Substitutions in a nanobody against a multi-ubiquitin domain-containing protein

The target was a multi-ubiquitin domain-containing protein from Actinomycetes.

Target sequence: MSRPDGASASRPPRTYKIIVNGQERTVSTEKLSFEEVVSLAFDPVPTGPSVLITVSFRHADQKPAEGTITAGNSVKIKNRTVFSVTATDKS

Starting nanobody, numbered sequentially along the chain: EVQLVESGGGLVQTGDSLRLSCAASGSLTSVLATAWFRQAPGKQRELVARVTAVGTTKYADFAKVRFTISRDTAKQTVYLQMSSLRPEDTAVYYCAVPTLYGDYWGQGTQVTVSS

Predicted structure:
Amino acid sequence: MSRPDGASASRPPRTYKIIVNGQERTVSTEKLSFEEVVSLAFDPVPTGPSVLITVSFRHADQKPAEGTITAGNSVKIKNRTVFSVTATDKS
Amino acid sequence: EVQLVESGGGLVQTGDSLRLSCAASGSLTSVLATAWFRQAPGKQRELVARVTAVGTTKYADFAKVRFTISRDTAKQTVYLQMSSLRPEDTAVYYCAVPTLYGDYWGQGTQVTVSS
């Protein structure tokens, strides 16, 4: 039995369940930037001249599926993509 | 040098609405969040609302019902819609943009709510 999907109300946004520093997060975009991932990991985000932030990922929806990202770059995600975010303050 | 410029403040009556705007004079990079703070005479500056890079919002308790933060990323502009204004909302309202490379602050815009 088929339904005319295009005749109904607007569809809800697609969502992804990912892991950031061991915690599940739900997002509605297929790509996450360095800044977006960092803001999921910390609120507020530690900043300053002595702060170093590192983001690594695994199980992403891209090639390579694992690695690190830097400011201004993004990762294409899927369900169960994992981010590890570290902020080091050497003050 | 990028500067944040607030606008939309002024003198209004209790119960009125105002929309504050904050625009950057140039391109901002590595933006982590955009926020509104306020400072009344004799008080410490306090958070009103914040929206993060991923779009998550946070509101102070006094703002949760009456104020809405939103942003237009194409214009690099953030808004604070204030409704049902009260005399205790009288303050200088500041826009702030924390980035990976430092925080940017506007000069502030005065909001005065008369009874």

All structures and binding outcomes here were predicted from modeled complexes rather than measured.

The first variant, Thr52 to Gly in the binder's CDR2, was compared with the starting design as the reference, and its predicted binding was worse. Thr52 had only brushed Ser39 in the target's helix, yet the variant could not be placed with confidence. So light a contact did not explain the loss.

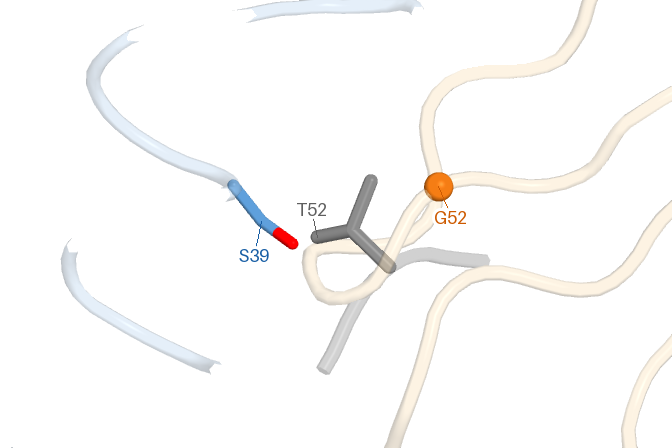
Thr52 to Gly beside target Ser39, with the old side chain gray, the new one orange and target residues blue. These views use one predicted model apiece and draw its polar contacts as dashes; the text goes by what most predictions agree on, which may be fewer bonds.

Once Leu100 to Ile and Tyr101 to Ser were in CDR3, predicted affinity was lower. Leu100 had rested against target Phe34 and Glu35, while Tyr101 had grazed Ala71, and the variant had no reliable pose. Isoleucine branches closer to the backbone and may have fitted less well, but the two effects could not be separated.

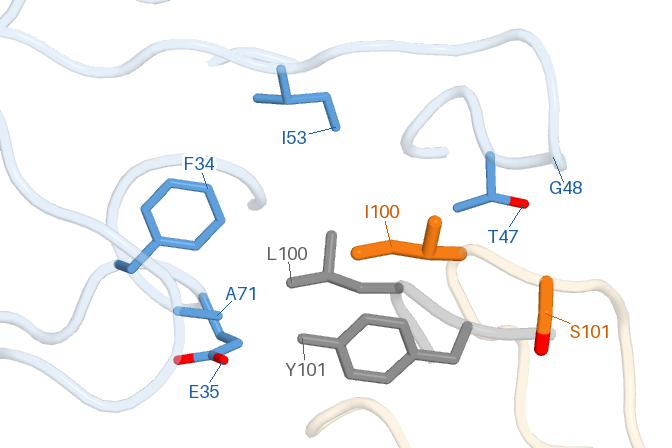
Leu100 to Ile and Tyr101 to Ser, overlaid on the reference pose, near target Phe34, Glu35 and Ala71.

Introducing Leu32 to Ile in CDR1, along with Tyr101 to Ser, gave looser predicted binding. The binder's Leu32 had lain between target Glu35 in the helix and Val45 in the following loop, and placement now became uncertain. Leucine's shape may have mattered, though the serine, which removed the ring near target Ala71, could also have been responsible.

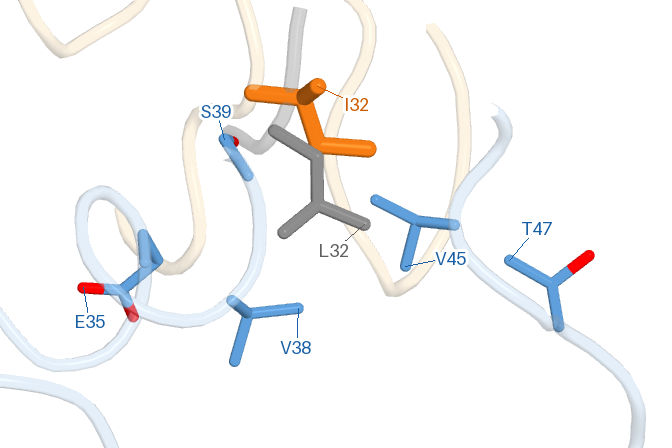
Leu32 to Ile near target Glu35, Val38 and Val45.

In the Val54 to Asn variant, the binder's modeled hold was weaker. This CDR2 valine had nestled against target Glu36 and Leu40, and asparagine left no dependable pose. A polar amide was probably a poor partner for leucine and the carbon stem of glutamate.

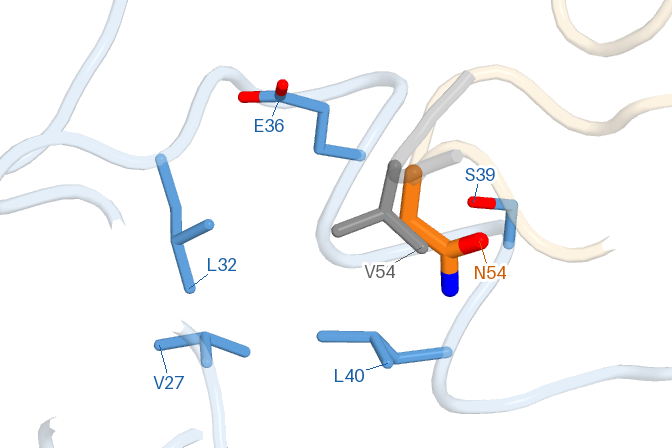
Val54 to Asn near target Glu36, Ser39 and Leu40.

The Thr99 to Ile variant, in CDR3, was predicted to bind worse than the reference. Thr99 had made only glancing contact with Thr47 in the target's loop. Trading its hydroxyl for more hydrocarbon left the complex poorly defined, for reasons the contacts did not reveal.

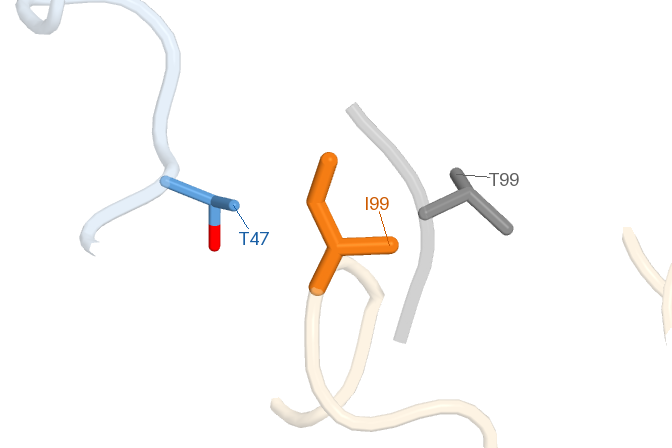
Thr99 to Ile, overlaid on the reference pose, beside target Thr47.

With Ser30 to Asp in CDR1, computed affinity fell. Ser30 had sat against target Glu35 and hydrogen-bonded to it, whereas the variant found no convincing position. Aspartate replaced a hydrogen-bond donor with a negative charge, which the glutamate likely repelled.

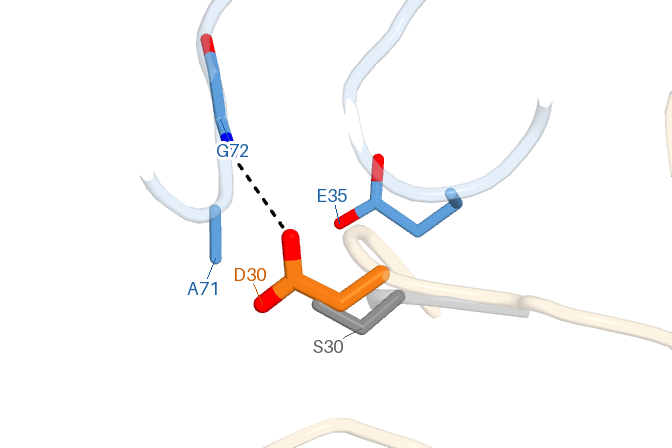
Ser30 to Asp near target Glu35, Ala71 and Gly72.

Combining Leu32 to Phe with Val54 to Ala loosened predicted binding. With no trustworthy pose, neither the contacts of position 32 with target Glu35 and Val45 nor those of position 54 with Glu36 and Leu40 could be confirmed. One side chain grew and the other shrank, and this variant alone could not say which mattered.

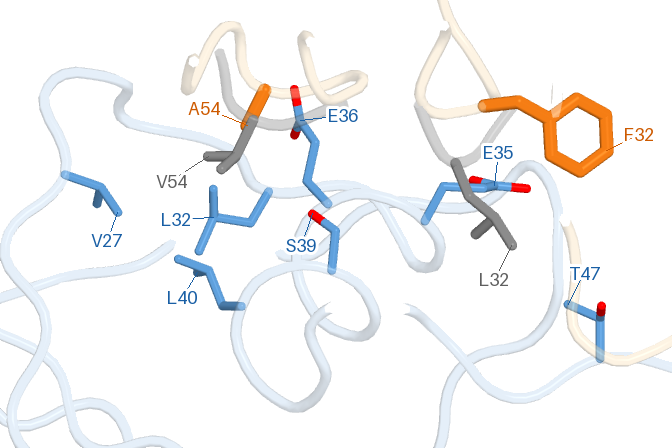
Leu32 to Phe and Val54 to Ala, overlaid on the reference pose, near target Glu35, Glu36 and Leu40.

In the Pro98 to Ser variant, the predicted hold on the target was far stronger, and it became the reference. Neither residue at this CDR3 position touched the target steadily, so direct contacts did not explain the gain. Proline restricts the backbone, and replacing it may have let the loop settle more favorably.

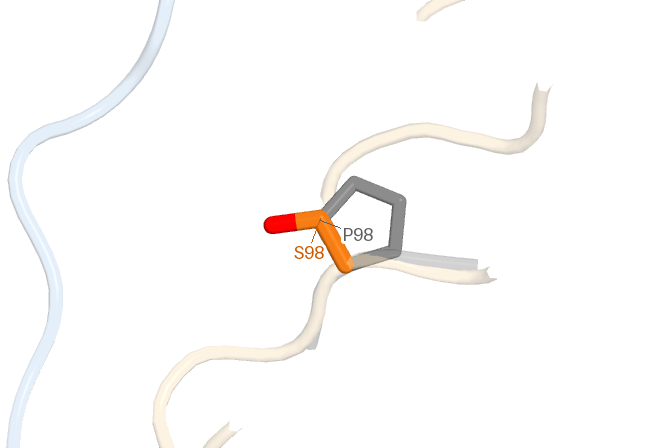
Pro98 to Ser, with no target residue close enough to be drawn.

The Leu32 to Gly variant was predicted to bind far worse than this new reference. Glycine had no side chain to offer target Glu35 and Val45, and the pose became uncertain. The leucine had probably filled a space between helix and loop that now stood empty.

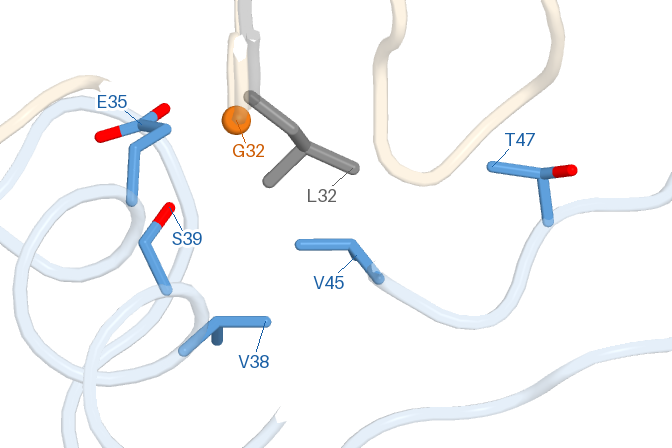
Leu32 to Gly near target Glu35, Val38 and Val45.

Once Leu32 to Ser was in the sequence, predicted affinity was much lower, and the binder could not be positioned reliably. Being short and polar, serine presumably could not replace leucine's hydrophobic contact with target Val45 and the stem of Glu35.

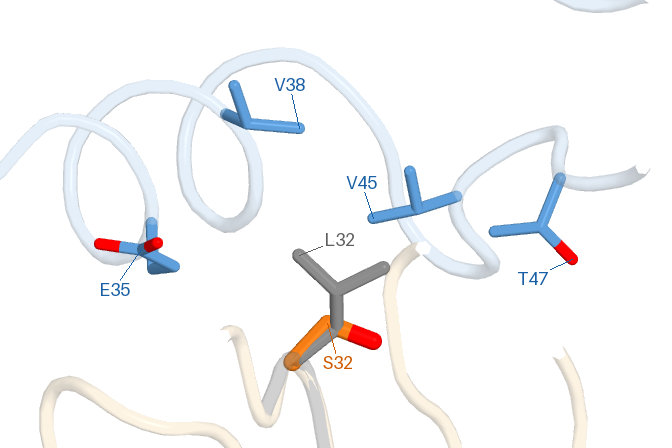
Leu32 to Ser, overlaid on the reference pose, near target Glu35, Val38 and Val45.

Introducing Leu100 to Phe and Tyr101 to Ala gave much looser modeled binding. In the reference, Leu100 leaned on target Phe34 and Tyr101 skimmed Ala71, but the variant had no settled pose. A rigid ring may have crowded position 100, although losing the tyrosine could also have contributed.

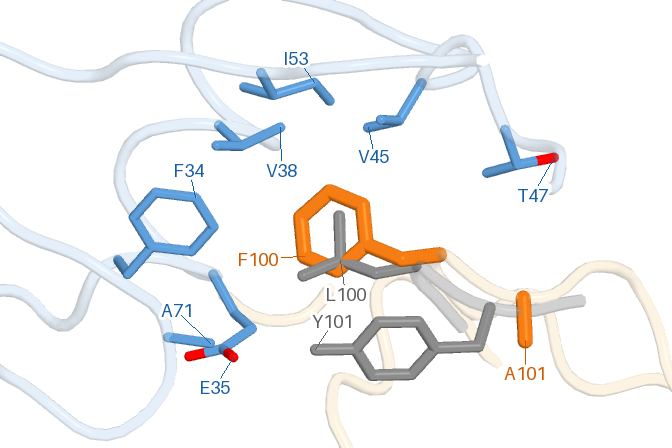
Leu100 to Phe and Tyr101 to Ala near target Phe34, Ile53 and Ala71.

In the Leu100 to Trp variant, the computed hold was far weaker. No credible pose remained to support the contact with target Phe34. Since Tyr101 was untouched, the loss belonged to position 100, and it suggested that hydrophobicity was not enough when the side chain was so bulky.

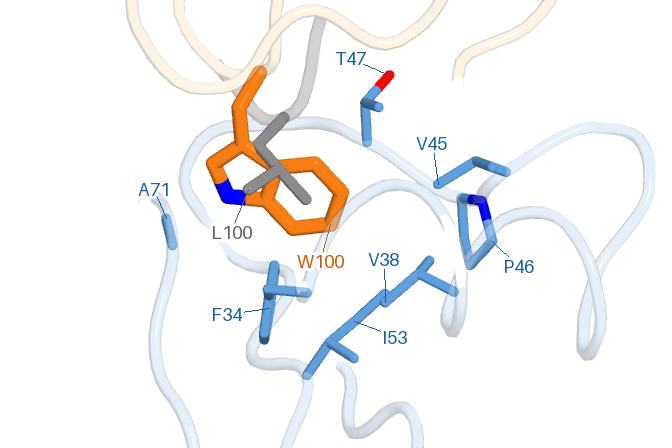
Leu100 to Trp near target Phe34, Val45 and Ile53.

The Leu100 to Lys variant was predicted to bind far worse than the reference. Its placement was also unreliable. The target had acidic residues nearby, but leucine's partner was the nonpolar ring of Phe34, where burying a charge was likely costly.

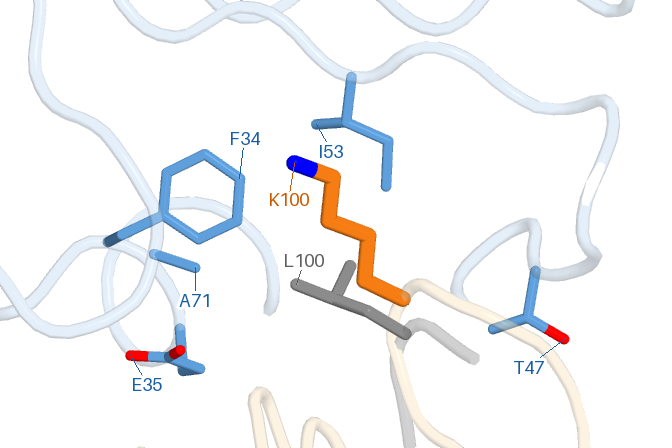
Leu100 to Lys near target Phe34, Glu35 and Ile53.

With Val54 to Ala alone, predicted affinity was higher, and this variant became the reference. Alanine kept valine's contacts with target Glu36 and Leu40, as well as the backbone hydrogen bond to Ser39. The same contacts left the gain unexplained, though a smaller nonpolar group may have sat more easily against the helix. The result also pointed to Phe32 as the likelier problem in the earlier pair, although that variant still had Pro98.

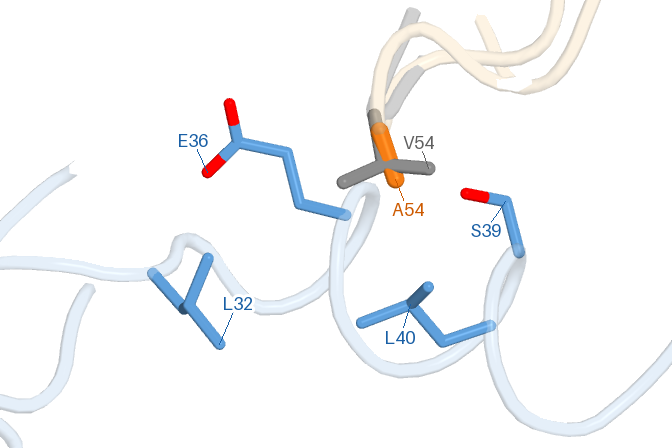
Val54 to Ala near target Glu36, Ser39 and Leu40.

Introducing Leu32 to Glu gave far looser predicted binding, with no well-defined complex. Where leucine had met target Glu35 and Val45, a carboxylate would have faced both a like charge and a hydrophobic side chain, each probably unfavorable.

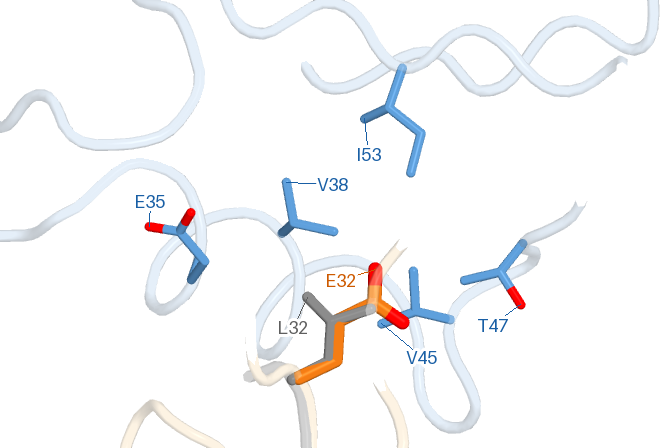
Leu32 to Glu, overlaid on the reference pose, near target Glu35, Val38 and Val45.

In the Leu32 to Lys variant, the modeled hold was much weaker, and the pose was again in doubt. Lysine could in principle have paired with target Glu35. That both charges fared badly suggested that nonpolar fit, particularly against Val45, mattered more here than electrostatics.

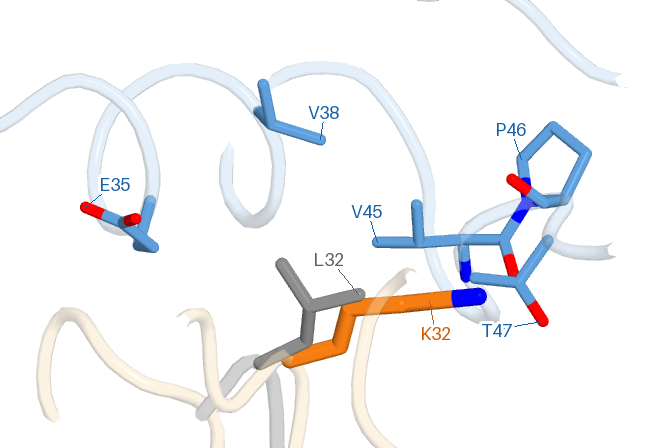
Leu32 to Lys, overlaid on the reference pose, near target Glu35, Val38 and Val45.

The variant with Leu100 to Gln and Tyr101 to Arg was predicted to bind far worse than the reference. Gln100 still lay against target Phe34, while Arg101 grazed Gly48 and Pro49 instead of Ala71. Elsewhere, binder Leu32 gained contact with target Val38, and Ser30 no longer nestled against Glu35. A polar amide may have been a poorer partner for the ring, but either substitution could have caused the loss.

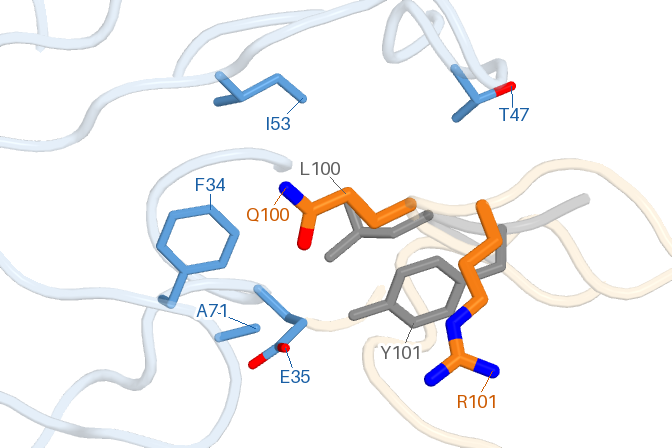
Leu100 to Gln and Tyr101 to Arg near target Phe34, Thr47 and Ala71.

Once Thr52 to Gly and Asp103 to Thr were both in the sequence, predicted affinity was higher, and both were kept. Gly52 still brushed target Ser39 but lost threonine's light contact with Asp43. In CDR3, Thr103 just reached target Thr47, where aspartate had made no steady contact. Binder Leu32 gained target Val38, Ala53 formed a backbone hydrogen bond to Ser39, and the Leu100 backbone bonded to that of Gly48. Removing bulk and a negative charge may have allowed closer seating against this acidic surface. Neither substitution could be credited alone, and Gly52 had been unfavorable in the starting design, so its effect may have depended on context.

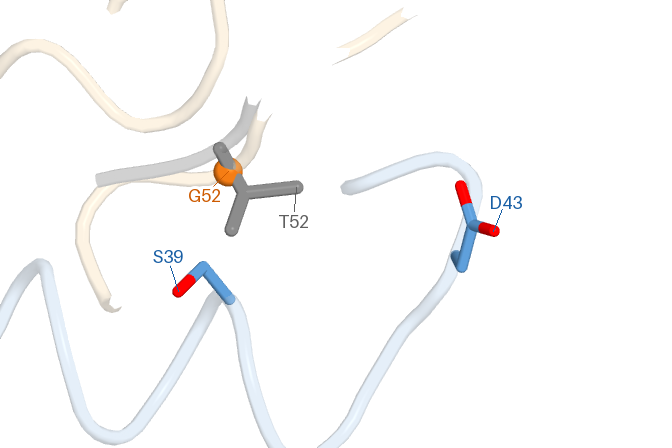
Thr52 to Gly near target Ser39 and Asp43.

This variant was the best overall, carrying Thr52 to Gly, Val54 to Ala, Pro98 to Ser and Asp103 to Thr. Its interface was modeled with confidence, and its predicted binding was far better than that of the starting design.

Final sequence: EVQLVESGGGLVQTGDSLRLSCAASGSLTSVLATAWFRQAPGKQRELVARVGAAGTTKYADFAKVRFTISRDTAKQTVYLQMSSLRPEDTAVYYCAVSTLYGTYWGQGTQVTVSS

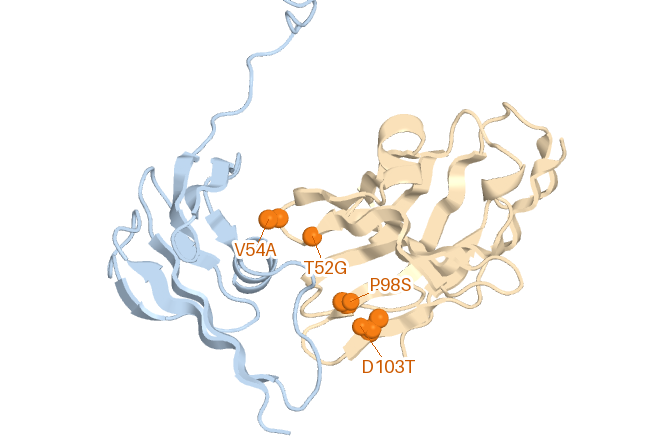
The final complex, with the target pale blue, the binder pale orange and side chains that differ from the start as orange spheres.

For this target, the predictions favored leucine at two binder positions: 32, against target Glu35, Val38 and Val45, and 100, against Phe34 and Ile53 with a backbone bond to Gly48. They favored a small hydrogen-bond donor, Ser30, facing target Glu35, and small nonpolar residues, Ala53 and Ala54, along the helix with backbone bonds to Ser39. Binder Arg50, never varied, supplied a salt bridge to target Asp43 and contact with Pro44. Away from the main contacts, serine was strongly preferred to proline at 98, and Gly52 with Thr103 was favored as a pair.

The predictions argued against tiny or charged residues at 32, bulky or charged ones at 100, aspartate at 30, asparagine at 54 and isoleucine at 99. Tyr101 was never replaced alone, but every variant lacking it fared worse, so keeping it was the cautious choice.